User: The target is a DUF2203 family protein from Acidobacteriota: MPQRNPNQQKPRIFTLEEARQLVPWLMEASREAEARVFEIQQKAKDTRGAQTRSQRIIQYWAETVTKLGAEPKQPFTVDFDSGKDYFCWEYPEEDIYFRHDYHLGYAGRYRIEDSE

The starting binder is a nanobody, with both chains numbered sequentially: QVQLQESGGGLVQPGGSLRLSCAASGSIGRLISMGWYRQTPGNQRELVATIFGFGLMYYADSLKGRFTISRENAENTVYLQMNSLKPEDTAIYYCKYKVLLRGGGLKTYWGQGTQVTVSS

The predicted pose of the binder on its target:
Amino acid sequence: MPQRNPNQQKPRIFTLEEARQLVPWLMEASREAEARVFEIQQKAKDTRGAQTRSQRIIQYWAETVTKLGAEPKQPFTVDFDSGKDYFCWEYPEEDIYFRHDYHLGYAGRYRIEDSE
Amino acid sequence: QVQLQESGGGLVQPGGSLRLSCAASGSIGRLISMGWYRQTPGNQRELVATIFGFGLMYYADSLKGRFTISRENAENTVYLQMNSLKPEDTAIYYCKYKVLLRGGGLKTYWGQGTQVTVSS
């Protein structure tokens, strides 16, 4: 029987409601990251330097998402482990509308609600 | 409606180069991002590179340095320059556009895919 390393953190499991409660935070954090990157890119004379500085901002965003227990993907996509698949949010979506199987990734997103 | 047309794939020897392009036509609305993904049989579609409307270019870590994404703003066209190609780069490459429609909805469009084969 394989043992997990006791120092490894398990990913947080979310209900849809719990994940949705984080969206206002994620919207603001992503908006701030986007605004800072935009300013860097607009003012830069050195493309490589601007990309490096921008990547540091994106890394901080990703660390913030990870501290909430969610999984940052490409900027600004966040996956929330539901225990059977992922709820999937991507800035600037106003709520969580999508999910995808563990094995299909972002490209396999489908809408959670089929009616209304 | 938006249509995407990909081109530039094909067969190339290891160490070679290819340039993929993806042109969008129709009513685009406001561009959020455009980029490239790739897929091998039995695996999920993985990110290669994205360029955002706000200027950031983002690359998957494993591909950094060999591939360059760029865009032609006036033409709604995104390019992927692939240099120093390796057999493991063999895949179907898909372009992706994410747009904010005039009516306020976000929409993602995928291209049909173009085959890249790196083989002796």

Advisor: All structures and binding effects here are computed predictions, not laboratory measurements.

User: Is T to H at binder position 108 an upgrade?

Advisor: No, a large predicted downgrade. This CDR3 threonine only grazes target Y106. With histidine, the binder cannot be placed reliably, so the contacts offer no explanation.

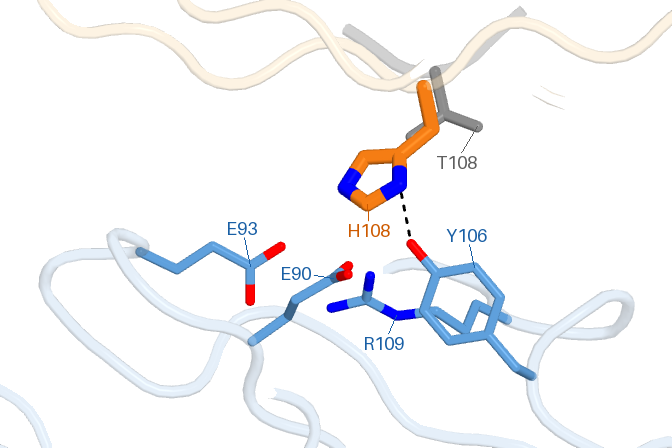
T to H at position 108 near target Y106 and R109, with the old side chain gray, the new orange and target residues blue. In every panel, a dashed line is a polar contact in that particular model; the description keeps to bonds found in a majority of the models.

User: Does F to T at position 54 strengthen binding?

Advisor: No, predicted binding weakens sharply. The CDR2 phenylalanine rests against target E34, V37, F38 and F76, while the variant has no dependable binding mode. Small, polar threonine probably cannot cover this mostly hydrophobic patch.

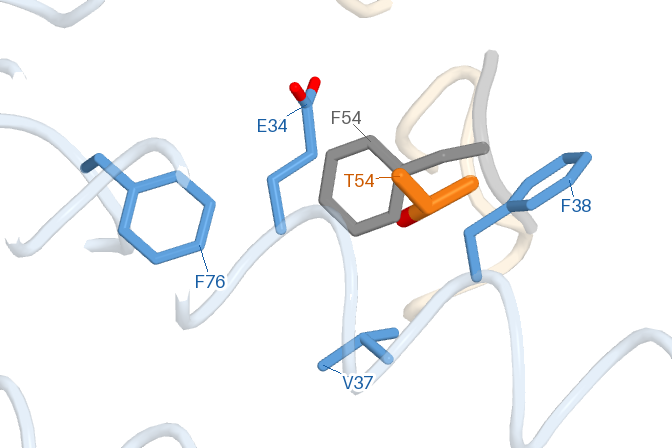
F to T at position 54, with target E34, V37, F38 and F76.

User: Verdict on combining F to I at position 54, M to K at 57 and K to H at 98?

Advisor: Highly detrimental in the prediction, with no convincing complex. The mutations remove binder F54's ring, a CDR2 methionine touching target Q51, and a CDR3 lysine forming salt bridges with target E90 and E93. Their effects cannot be separated.

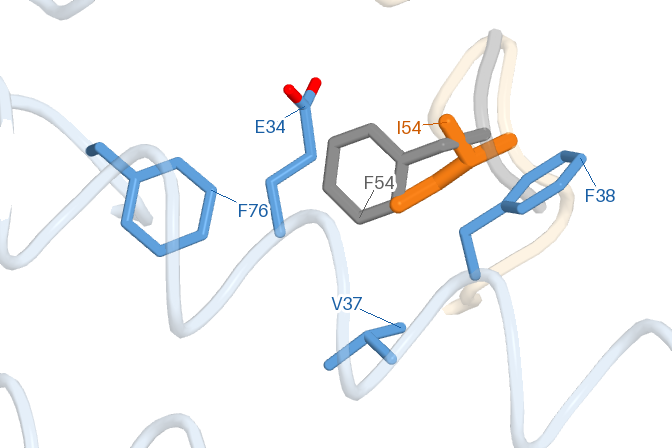
F to I at position 54, with target E34, V37, F38 and F76.

User: True or false: K to F at position 96 loosens binding.

Advisor: False; predicted binding tightens, and this variant replaces the start as the baseline. The CDR3 lysine pairs with target E90 and hydrogen-bonds to target Y106, whereas phenylalanine makes no lasting contact.

The benefit may be indirect. Binder K98 takes over the bond to target Y106 and escapes the like charge of target R109, though it gives up its salt bridge to E93. Binder L100 also replaces binder L106 against target P92.

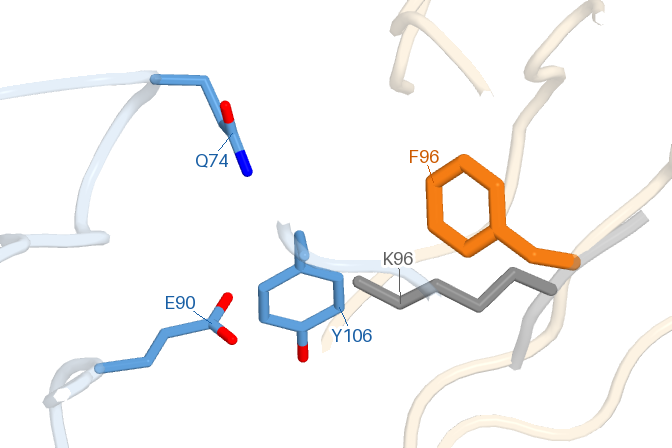
K to F at position 96, with target Q74, E90 and Y106.

User: Is complex formation favored or disfavored by Y to V at position 58, K to V at 98 and L to R at 106?

Advisor: Strongly disfavored, as modelled, leaving the binder's placement uncertain. In the baseline, binder Y58 touches target Q74 and P75, binder K98 pairs with target E90, and binder L106 lies against target E90 and E93. Disturbing any of these could matter.

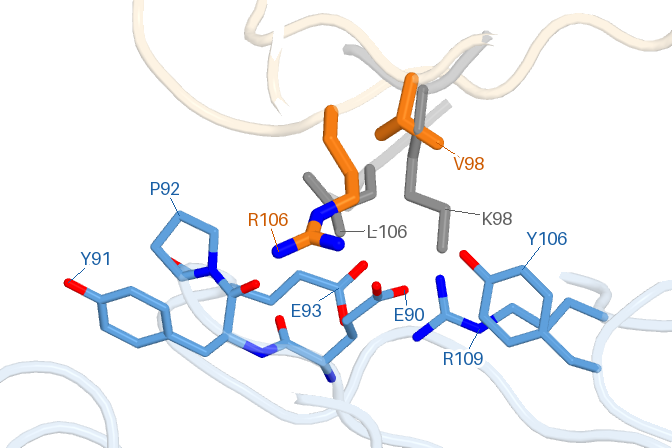
L to R at position 106 and K to V at 98, overlaid on the earlier pose near target E90, E93 and Y106.

User: Is Y to L at position 58 alone an upgrade?

Advisor: No, a steep computed downgrade. This CDR2 position keeps target P75 but loses Q74. Binder Y37 and L106 lose hydrogen bonds to target Q74 and E93 respectively, and binder R45 leaves target A107. Tyrosine's broad ring may help seat the whole binder.

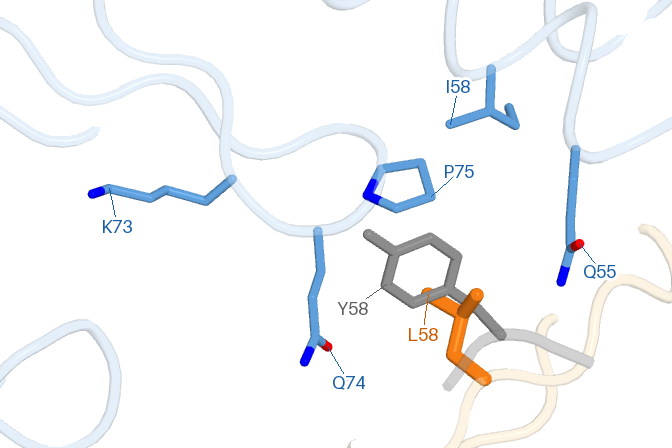
Y to L at position 58, with target Q74 and P75.

User: Does G to E at position 55 give stronger binding than the baseline?

Advisor: No, binding is expected to weaken. The CDR2 glycine skims target Q41 and Q51, while glutamate reaches target F38. Despite other new contacts, binder F54 loses target E34 and binder Y58 loses target Q74. A charge may be unwelcome beside this hydrophobic patch, or the loop may need glycine's flexibility.

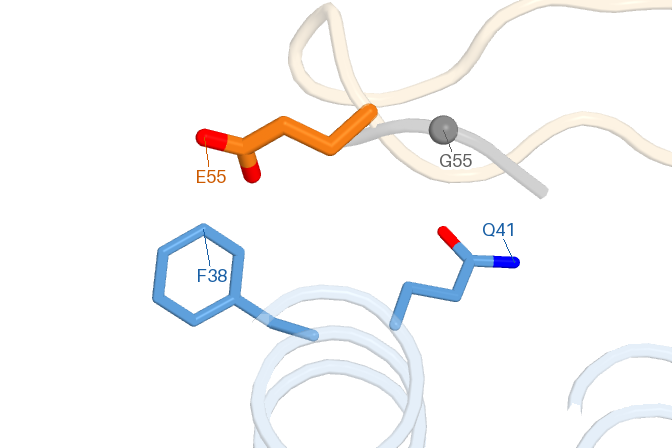
G to E at position 55, with target F38 and Q41.

User: Verdict on F to Y at position 54?

Advisor: Predicted to be neutral, so phenylalanine stays. Both rings cover target E34, V37 and F38, suggesting that the ring matters and the hydroxyl adds little. Binder L56 picks up target Q41 without evident benefit.

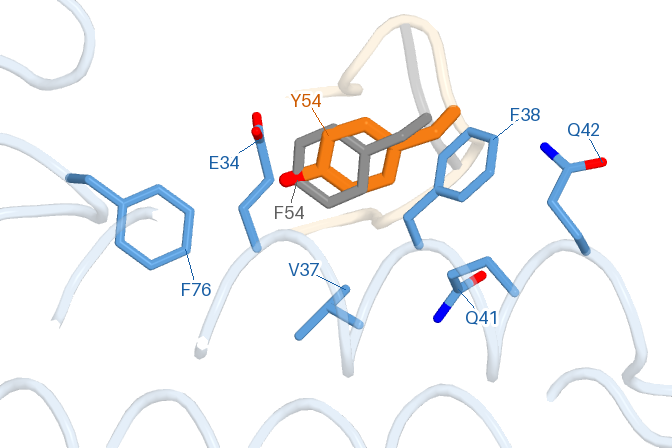
F to Y at position 54, with target E34, V37, F38 and Q41.

User: True or false: combining F to V at position 54, G to W at 104 and G to H at 105 loosens binding.

Advisor: True, modelled binding is much weaker, and no trustworthy arrangement emerges. The binder loses its ring at 54 and gains bulk at two CDR3 glycines that brush target Y97. Either change could be responsible.

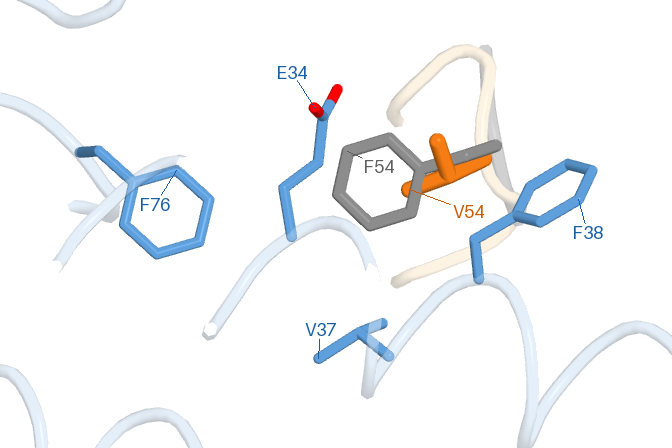
F to V at position 54, with target E34, V37, F38 and F76.

User: Do L to T at position 56, Y to L at 58 and G to H at 104 favor or disfavor the complex?

Advisor: They are predicted to disfavor it heavily, with no reliable fit. Threonine offers less hydrophobic surface where binder L56 meets target V37 and I58. However, leucine at 58 is already damaging alone, so the other mutations' roles are unclear.

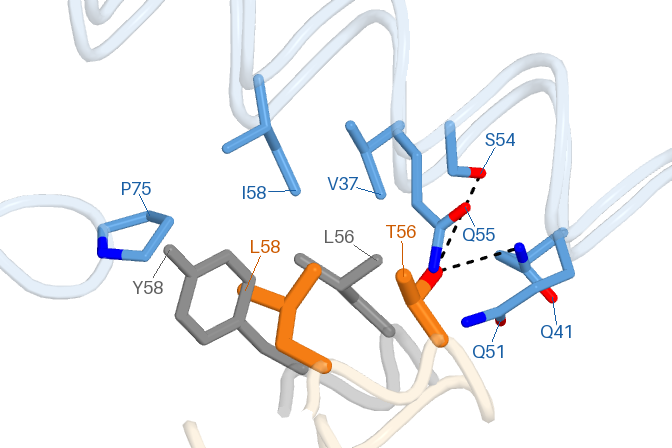
L to T at position 56 and Y to L at 58, with target V37, I58 and P75.

User: Is L to R at position 100 an upgrade?

Advisor: No, a major predicted downgrade. Either CDR3 side chain touches target P92, but binder Y37, L106 and T108 lose their respective hydrogen bonds to target Q74, E93 and Y106. Binder T50 gains one to target Q74. The long, charged arginine may shift how the binder sits.

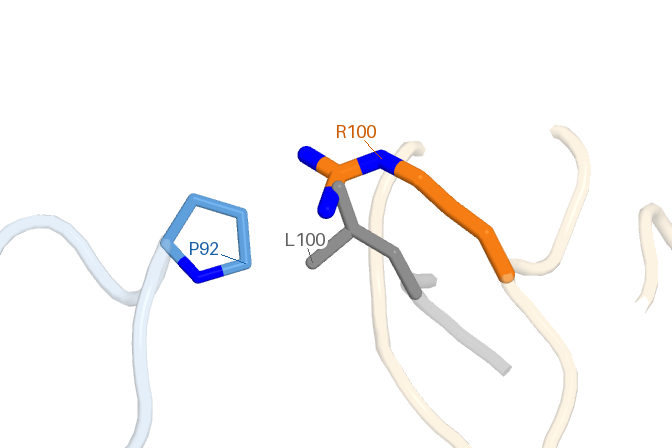
L to R at position 100, with target P92.

User: Does L to V at position 106 strengthen binding?

Advisor: Yes, stronger binding is predicted, and the mutation joins the baseline. Valine preserves this CDR3 position's packing against target E90 and E93 and its backbone hydrogen bond to E93, adding another to target R109. The shorter, branched side chain may position the backbone better.

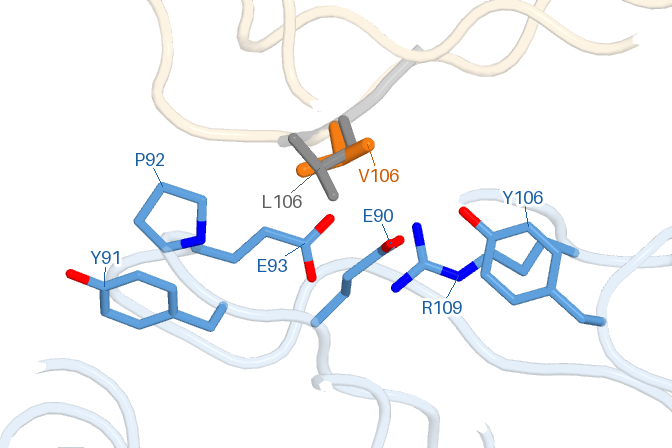
L to V at position 106, with target E90, E93 and R109.

User: Verdict on L to Y at position 56, M to A at 57 and G to I at 105?

Advisor: Beneficial, as computed, and all three carry forward. Binder Y56 retains target V37 and I58 and adds Q41, Q51 and S54, a mixed surface that plausibly suits a ring with a polar tip. Binder A57 loses packing against target Q51 but keeps the backbone hydrogen bond. Binder I105 settles against target Y97 and F98, which glycine hardly reaches. No single mutation can take the credit.

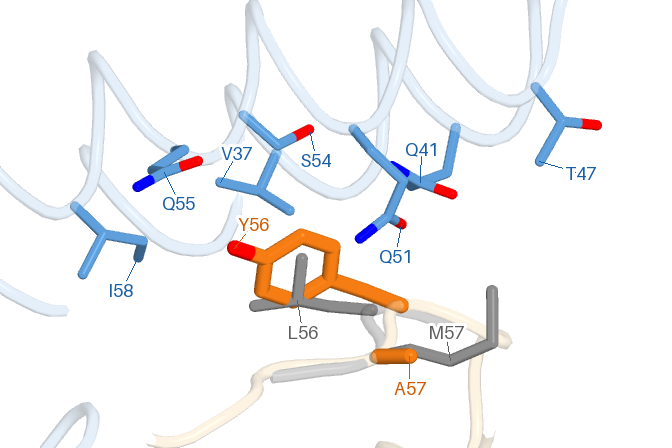
L to Y at position 56 and M to A at 57, with target V37, Q41, Q51, S54 and I58.

User: True or false: S to N at position 33 loosens binding.

Advisor: False; predicted binding is roughly equal, and the baseline stands. Neither residue at this CDR1 position engages the target consistently.

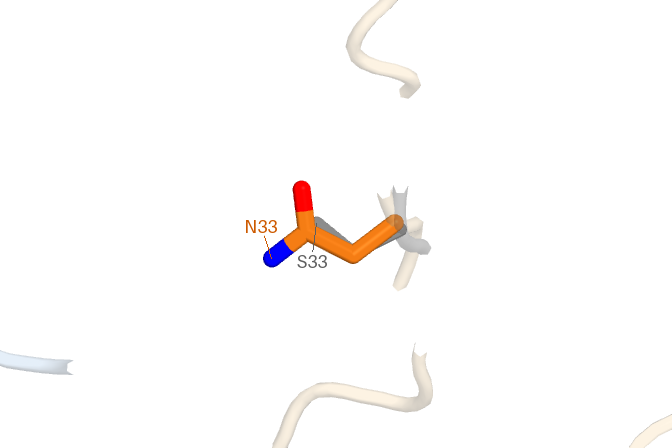
S to N at position 33, with no target residue close enough to draw.

User: On the present baseline, does T to H at position 108 favor or disfavor the complex?

Advisor: It strongly disfavors it in the prediction. Threonine now hydrogen-bonds to target Y106. Histidine keeps the contact without that bond, and binder V106 loses its backbone bond to target E93. Since histidine also hurts the starting design, where threonine lacks this bond, its bulk may be the common problem.

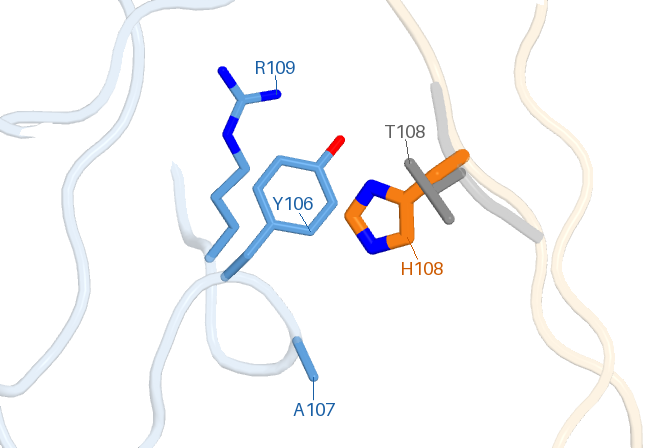
T to H at position 108, with target Y106, A107 and R109.

User: Is F to L at position 52 an upgrade?

Advisor: No, more of a predicted sidegrade, so it is not kept. The CDR2 phenylalanine leans on target P75, while leucine only brushes P75 and F76, suggesting that this contact contributes little.

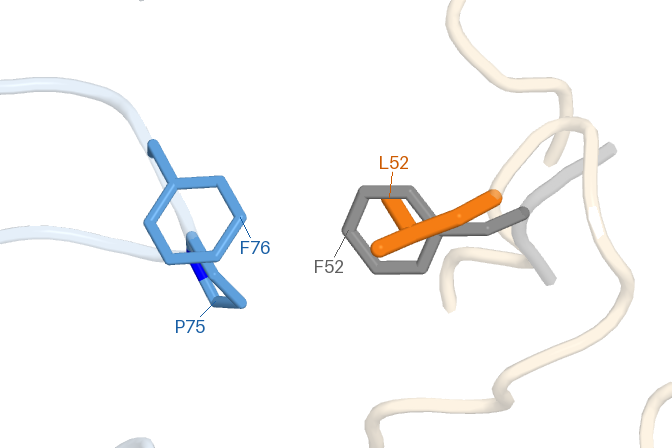
F to L at position 52, with target P75 and F76.

User: Which design is best overall?

Advisor: The one carrying Y56, A57, F96, I105 and V106, predicted to bind far better than the start: QVQLQESGGGLVQPGGSLRLSCAASGSIGRLISMGWYRQTPGNQRELVATIFGFGYAYYADSLKGRFTISRENAENTVYLQMNSLKPEDTAIYYCFYKVLLRGGIVKTYWGQGTQVTVSS

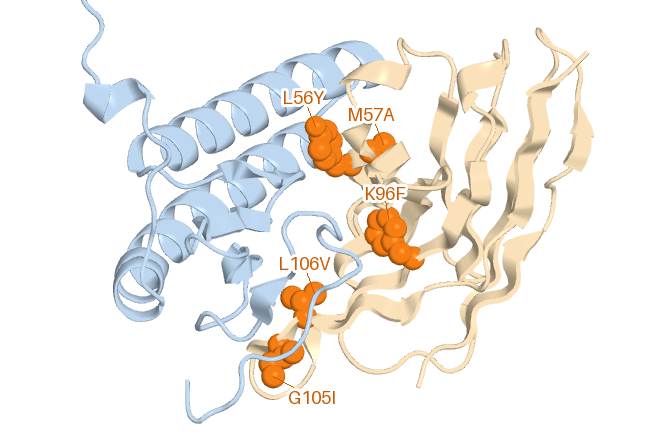
The final complex, with the target pale blue, the binder pale orange and side chains that differ from the start as orange spheres.

User: What does this target want from a binder?

Advisor: The predictions favor an aromatic CDR2: F or Y at 54 against target V37 and F38, and Y at 58 against target Q74 and P75. Binder Y56, A57 and I105 help as a group, extending coverage of the target's helices and its Y97 and F98.

In CDR3, they favor F over K at 96, with binder K98 left to pair with target E90. They also prefer hydrophobic L at 100 on target P92, compact V at 106 beside target E93, and small, hydrogen-bonding T at 108 by target Y106. Framework residues Y37, Q44, R45, L47 and W110 add contacts but are untested, while binder positions 33 and 52 tolerate the mutations tried.

They argue against losing the binder's rings at 54 or 58, and against introducing E at 55, R at 100 or H at 108.